A valine on a helix of BHMT, the enzyme betaine-homocysteine methyltransferase, sits where several hydrophobic side chains of a 65-residue minibinder converge. All structures and outcomes here are computed, with each effect taken from a structure prediction model's rating of the interface.

Target sequence: MSSFCAAVSYRNNAKPFVHSQTEEGQKVNEAACDIARQVADEGDALVAGGVSQTPSYLSCKSETEVKKVFQQQLEVFMRKNVDFLIAEYFEHVEEAVWAVEALKASGKPVAATLCIGPEGDLHSVTPGECAVRLVKAGDDRF

Starting binder: GLRIRLIQSNGVIELIVYLGPPTLDEIRDLRDDLPIEVESDDDDDEELAEIARDVVEALLESFRN

Folding the sequences together gives this model.
């Protein structure tokens, strides 16, 4: 496994939705990428551009509205040419799948991480089905 | 290619799926190469082992053709 440093948009839990859609939010995301690149260069590691669960999903916004948040964050990661993308620390596989689908349009490698229990995600989608859905979302045979 | 990790730490289980360009051959080889890595704070984490088995079985069932 290669070491990596992540430029993660952690603002998803504070007011990340508003900041990621504004010039200020994009500048903060750009600075995070610059810091991650500096650290990664010191350690000979890769830089990941990361997205996390959104307030939009928790407030029952549509797939289109949730994906728009991920797409706006992706624009920053593409401008900063991160090495790969990660859908990080999701609690609902449905949202994680939407993130993977949005991120894979970049053509960059994607990883997804999901916080689960023995019965699966917070909608009780089993661990196996969560894995299947994530793999299918990343499949580029179309 | 496809790589999967299951990590248990402090009662939290994280399923990590690395989504490179997959092929059917890579998916079919999961059982032979055992590319799923399982890490736990508890040496006897039978719950995590059962979850790992569920993940492997579901992937093989879904993509066996």
């Amino acid at each position: 496994m290669s070491s990596f440093c992540a430029a993660v948009s952690y603002r998803n839990n504070a007011k990340p939705f508003v900041h990621s859609q504004t010039e200020e939010g994009q500048k903060v995301n750009e600075a995070a990428c610059d810091i991650a690149r500096q650290v990664a260069d010191e350690g000979d590691a890769l830089v990941a551009g990361g997205v996390s669960q959104t307030p939009s999903y928790l407030s029952c916004k549509s797939e289109t509205e949730v994906k728009k948040v991920f797409q706006q964050q992706l624009e920053v990661f593409m401008r900063k040419n991160v090495d790969f993308l990660i859908a990080e620390y999701f609690e609902h596989v449905e949202e994680a799948v939407w993130a993977v689908e949005a991120l894979k349009a970049s053509g960059k490698p994607v990883a997804a991480t999901l916080c689960i229990g023995p019965e699966g995600d917070l909608h009780s989608v089993t661990p196996g089905e969560c894995a299947v859905r994530l793999v299918k979302a990343g499949d580029d045979r179309f | 290619g496809l790589r999967i990790r299951l990590i248990q730490s402090n009662g939290v289980i994280e399923l990590i799926v690395y989504l490179g360009p997959p092929t059917l051959d890579e998916i079919r080889d999961l059982r032979d190469d055992l590319p799923i890595e399982v890490e736990s704070d508890d040496d006897d984490d039978e719950e995590l082992a059962e979850i790992a088995r569920d993940v492997v079985e579901a992937l093989l069932e879904s993509f066996r053709n």

That valine is the target's Val135. The binder's second strand pairs with the target from Val110 to Ile116, while its second helix lies along the target helix running from Pro127 past Val135. Each candidate makes one swap in the running best, initially the starting binder.

Q: The binder's Leu15, on the pairing strand, shares a backbone hydrogen bond with the target's Leu114 and rests against Cys130 and Ala131. What does L15I do?

A: Predicted affinity falls sharply, and the model cannot place the binder reliably. Isoleucine is just as hydrophobic but branches closer to the backbone, so shape probably matters here.

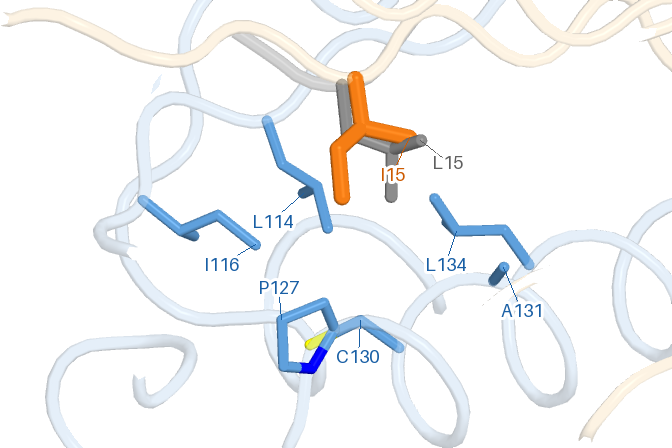
L15I near the target's Leu114, Cys130 and Ala131, with the old side chain gray, the new one orange and target residues blue. Throughout, dashed lines are the polar contacts of just the one model drawn; the discussion ignores those that don't recur across predictions.

Q: Asp54, on the binder's second helix, hydrogen-bonds to the backbone of the target's Gly128. How does D54F fare?

A: The predicted effect is strongly negative, with no dependable pose. Phenylalanine cannot accept that hydrogen bond, and its ring may crowd the start of the target helix.

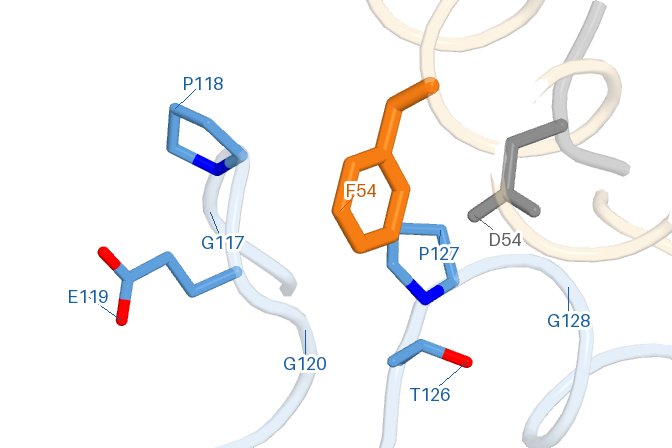
D54F, overlaid on the earlier pose, near the target's Pro127 and Gly128.

Q: The binder's Leu59 covers the target's Ala131, Val132 and Val135. What follows from L59A?

A: This candidate is much less likely to bind, by the model, and its placement is uncertain. A methyl group presumably leaves the hydrophobic patch between the helices underfilled.

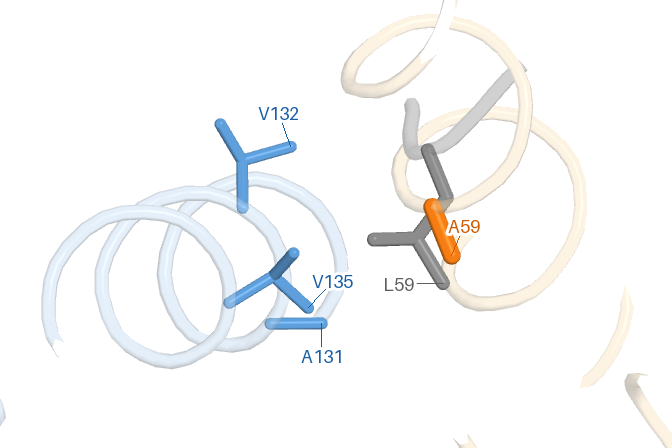
L59A with the target's Ala131, Val132 and Val135.

Q: The binder's Val17 pairs through its backbone with the target's Ala112 and contacts Leu134. What about V17E?

A: The swap is expected to reduce affinity greatly, and no trustworthy pose emerges. Burying a charge against leucine is a likely cost.

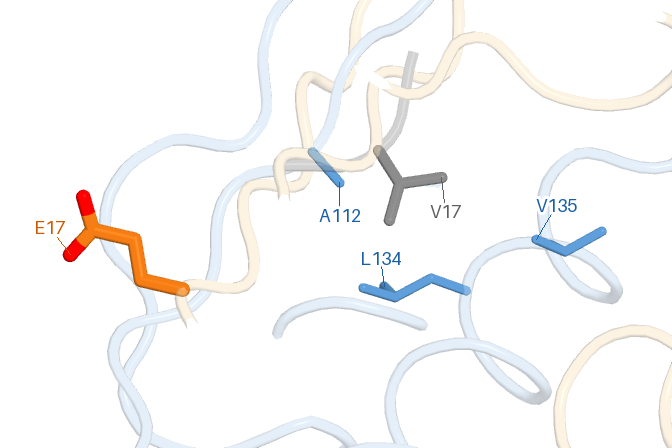
V17E, overlaid on the earlier pose, with the target's Ala112, Leu134 and Val135.

Q: Back at the binder's Leu15, beside the target's Cys130 and Ala131, what does L15Y bring?

A: Predicted affinity falls, though less than with isoleucine. The pose is again unreliable. Both results suggest a space suited to leucine's outline, awkward for an early branch or a long ring.

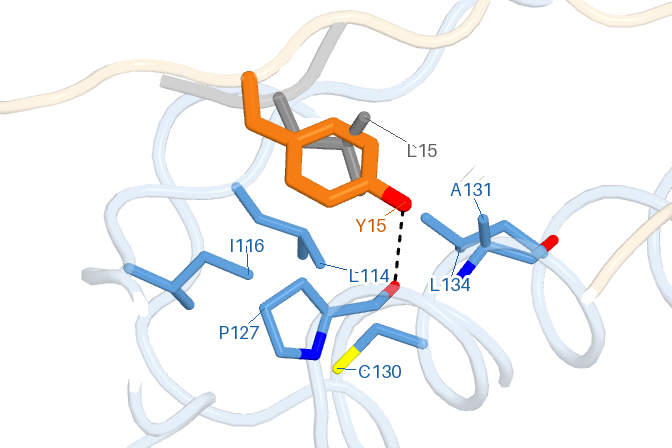
L15Y among the target's Leu114, Cys130, Ala131 and Leu134.

Q: Leu6, on the binder's first strand, only grazes the target's Ile116. What happens with L6E?

A: The predicted effect is negative. Glu6 keeps no stable target contact, and the interface shifts: the binder's Ile7 reaches Tyr89, for example, while its Leu15 trades Cys130 for Ile116. Leu6 may support the binder's own fold.

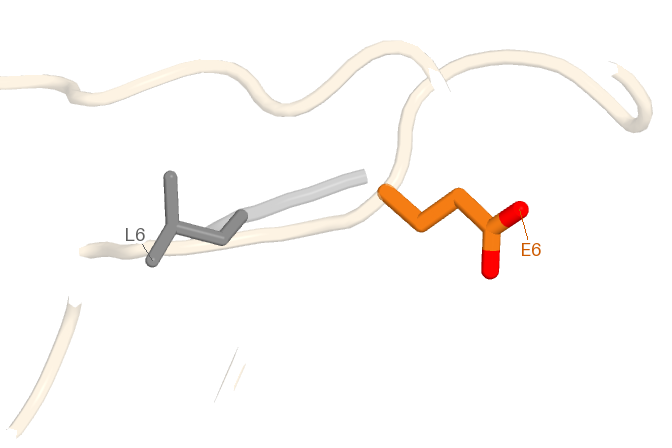
L6E, with the old binder overlaid on the new pose and no target residue near enough to draw.

Q: Glu47, on the binder's second helix, leans on the target's Pro118. How does E47L turn out?

A: Predicted affinity drops steeply, and the model finds no convincing arrangement. Leucine could also lie against proline, so the contacts do not explain this loss.

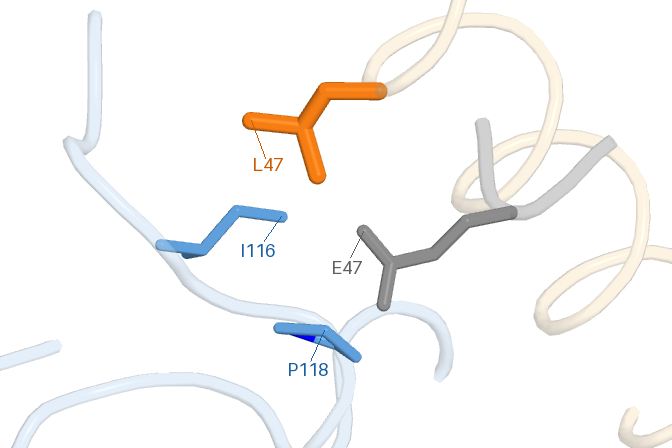
E47L, overlaid on the earlier pose, near the target's Ile116 and Pro118.

Q: Pro21, in a binder loop, brushes the target's Asp140. What does P21E do?

A: It is expected to enhance affinity, and this candidate becomes the running best. Glu21 lightly touches Arg141, and the binder's Leu19 gains side-chain contact with Val110. A freer loop or attraction to arginine may help, though Glu21 shows no salt bridge.

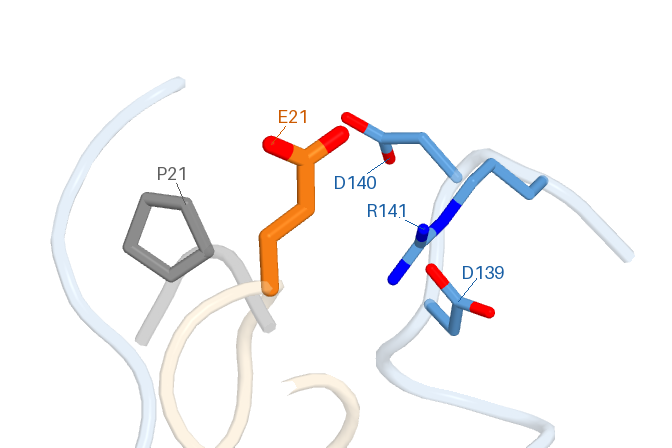
P21E beside the target's Asp139, Asp140 and Arg141.

Q: With Glu21 in place, the binder's Phe63 lies against the target's Val132, Val135, Lys136 and Phe142. What comes of F63T?

A: Binding is far less likely, by the model. Thr63 has no lasting hold on the target, although the binder's Leu15 picks up Ile116. Threonine seems too small to span the patch the ring covers.

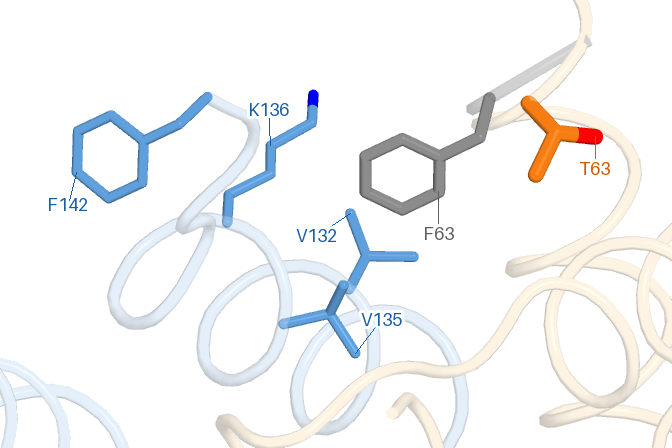
F63T with the target's Val132, Val135, Lys136 and Phe142.

Q: The binder's Leu6 still just skims the target's Ile116. How does L6T compare?

A: The predicted effect is strongly negative, and the pose is uncertain. So faint a contact explains little. With both polar replacements losing, a hydrophobic role within the binder is plausible.

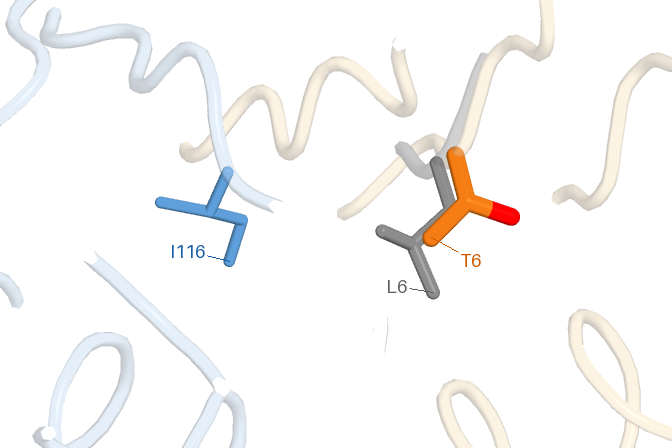
L6T near the target's Ile116.

Q: Return to the binder's Phe63, against the target's Val132, Val135, Lys136 and Phe142. What does F63D give?

A: Predicted affinity falls a long way. Asp63 makes no steady contact, even with Lys136 nearby. Other contacts rearrange, and a salt bridge from the binder's Asp25 to Arg141 disappears. As with threonine, the missing hydrophobic bulk is the likely cause.

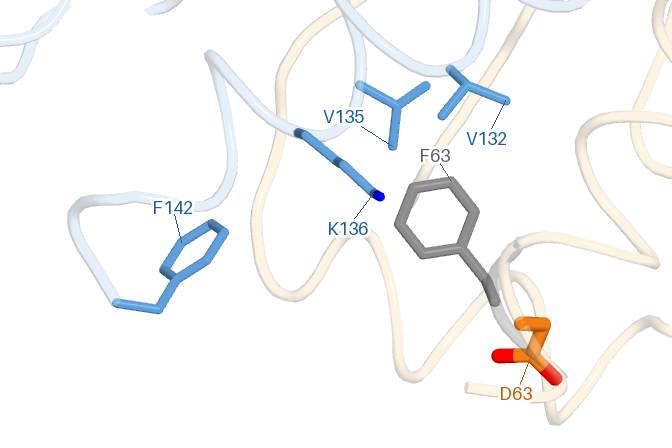
F63D with the target's Val132, Val135, Lys136 and Phe142.

Q: Val55, on the binder's second helix, sits on the target's Pro127. What is the effect of V55A?

A: A large reduction in affinity is expected, and the model cannot settle on a pose. Alanine probably falls short of the proline ring.

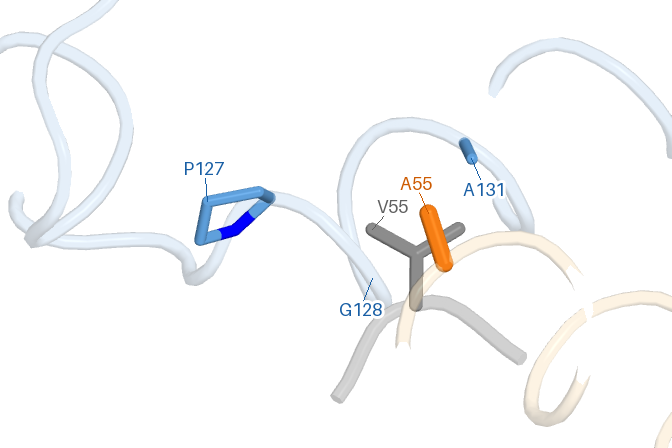
V55A near the target's Pro127, Gly128 and Ala131.

Q: Glu14, on the binder's pairing strand, contacts the target's Tyr89 and Thr113 and hydrogen-bonds to the latter. What about E14S?

A: This candidate is less likely to bind, by the model. Ser14 merely brushes Leu114. The binder's Ser62 gains a hydrogen bond to Lys136, but the Asp25 salt bridge is lost. Serine appears to lack the reach to cover Tyr89 and Thr113.

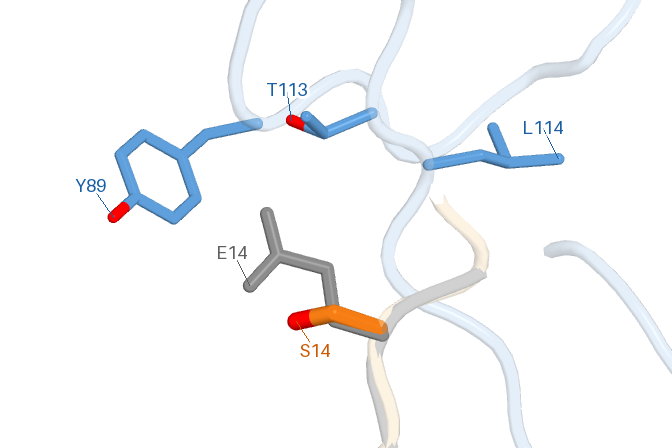
E14S with the target's Tyr89, Thr113 and Leu114.

Q: The binder's Val12 lightly touches the target's Cys115. How does V12S do?

A: Predicted affinity falls. Ser12 makes only glancing contact with Tyr89 and Cys115, and the Asp25 salt bridge goes, despite some new packing elsewhere. Valine favors strands more than serine does, so it may steady the pairing edge.

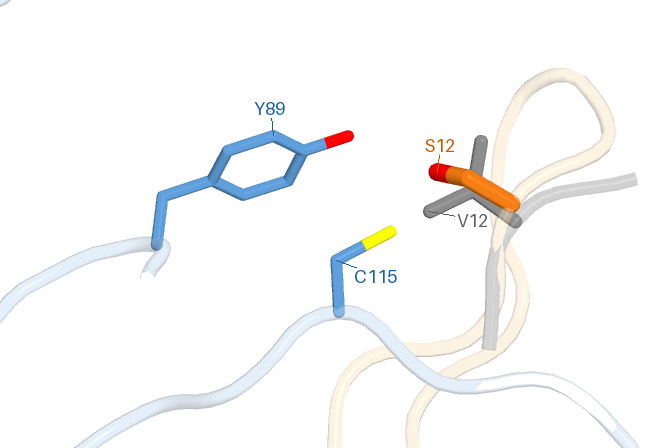
V12S near the target's Tyr89 and Cys115.

Q: Gln8, on the binder's first strand, has no consistent target contact. What follows from Q8M?

A: The predicted effect is positive, making this the running best, with Glu21 and Met8. Met8 just reaches the target's Pro118. The binder's Leu2 regains Val135, its Val55 meets Gly128, and its Pro22 backbone hydrogen-bonds to Arg141, while the Glu14 hydrogen bond and Asp25 salt bridge are lost. A flexible nonpolar chain suits proline, but so light a touch suggests the gain is partly indirect.

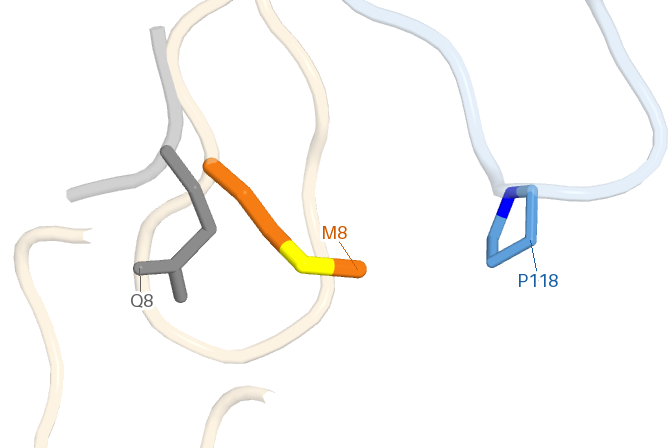
Q8M near the target's Pro118.

Q: The binder's Val17 still pairs with the target's Ala112 and contacts Leu134. What does V17A do?

A: Predicted affinity falls sharply. Ala17 keeps the backbone bond but loses Leu134, and the binder's Leu15 stops packing against Leu114 and Cys130. Together with the glutamate result, this suggests the position needs a nonpolar side chain with some bulk.

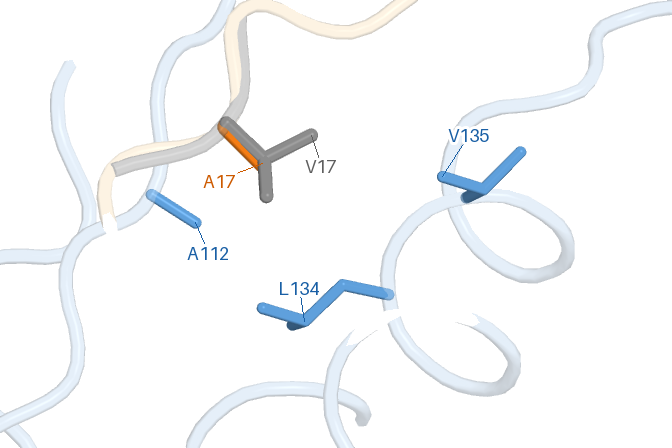
V17A with the target's Ala112, Leu134 and Val135.

Q: Ala58, on the binder's second helix, lies against the target's Gly128. How does A58N fare?

A: It is expected to reduce affinity greatly. Asn58 still touches Gly128, so the contacts give no clear cause. A larger polar group may fit poorly where the helices come close.

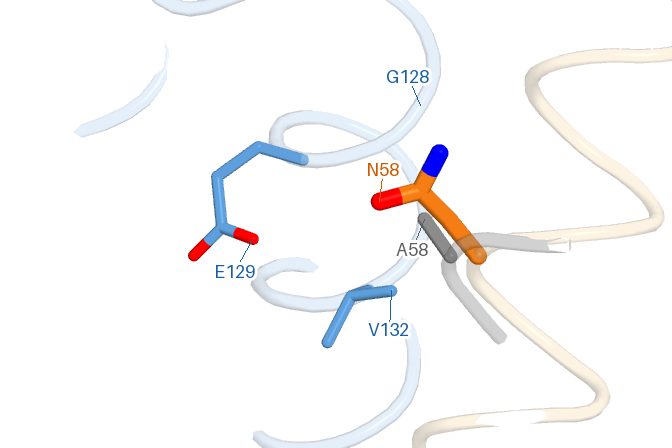
A58N near the target's Gly128, Glu129 and Val132.

The best design overall carries P21E and Q8M. Its predicted affinity is far above that of the start, and its modelled interface is confident.

Final binder: GLRIRLIMSNGVIELIVYLGEPTLDEIRDLRDDLPIEVESDDDDDEELAEIARDVVEALLESFRN

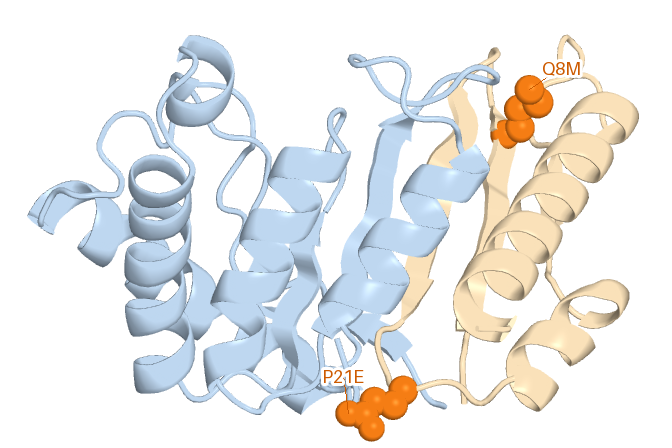
The whole final complex, with the target pale blue, the binder pale orange and the changed side chains as orange spheres.

What, then, does this target want? The predictions favor a binder strand whose residues 13, 15, 17 and 19 pair with the backbone of the target's Ile116, Leu114, Ala112 and Val110. On that strand they favor leucine at 15 against Cys130 and Ala131, valine at 17 against Leu134, and glutamate's reach at 14 toward Tyr89 and Thr113.

Along the binder's helix, they favor Val55 on the target's Pro127, a small Ala58 over Gly128, Leu59 on Val132 and Val135, and the ring of Phe63 across Val135, Lys136 and Phe142. At the margins, the model prefers methionine at 8 and glutamate at 21, although Glu21 ends up near the like charges of the target's Asp139 and Asp140.

The predictions argue against shrinking the hydrophobic side chains at this interface, putting charge in their place, or exchanging the binder's Glu47 and Asp54 for hydrophobic residues. They also disfavor polar replacements for its Leu6 and Val12, even though those residues hardly meet the target.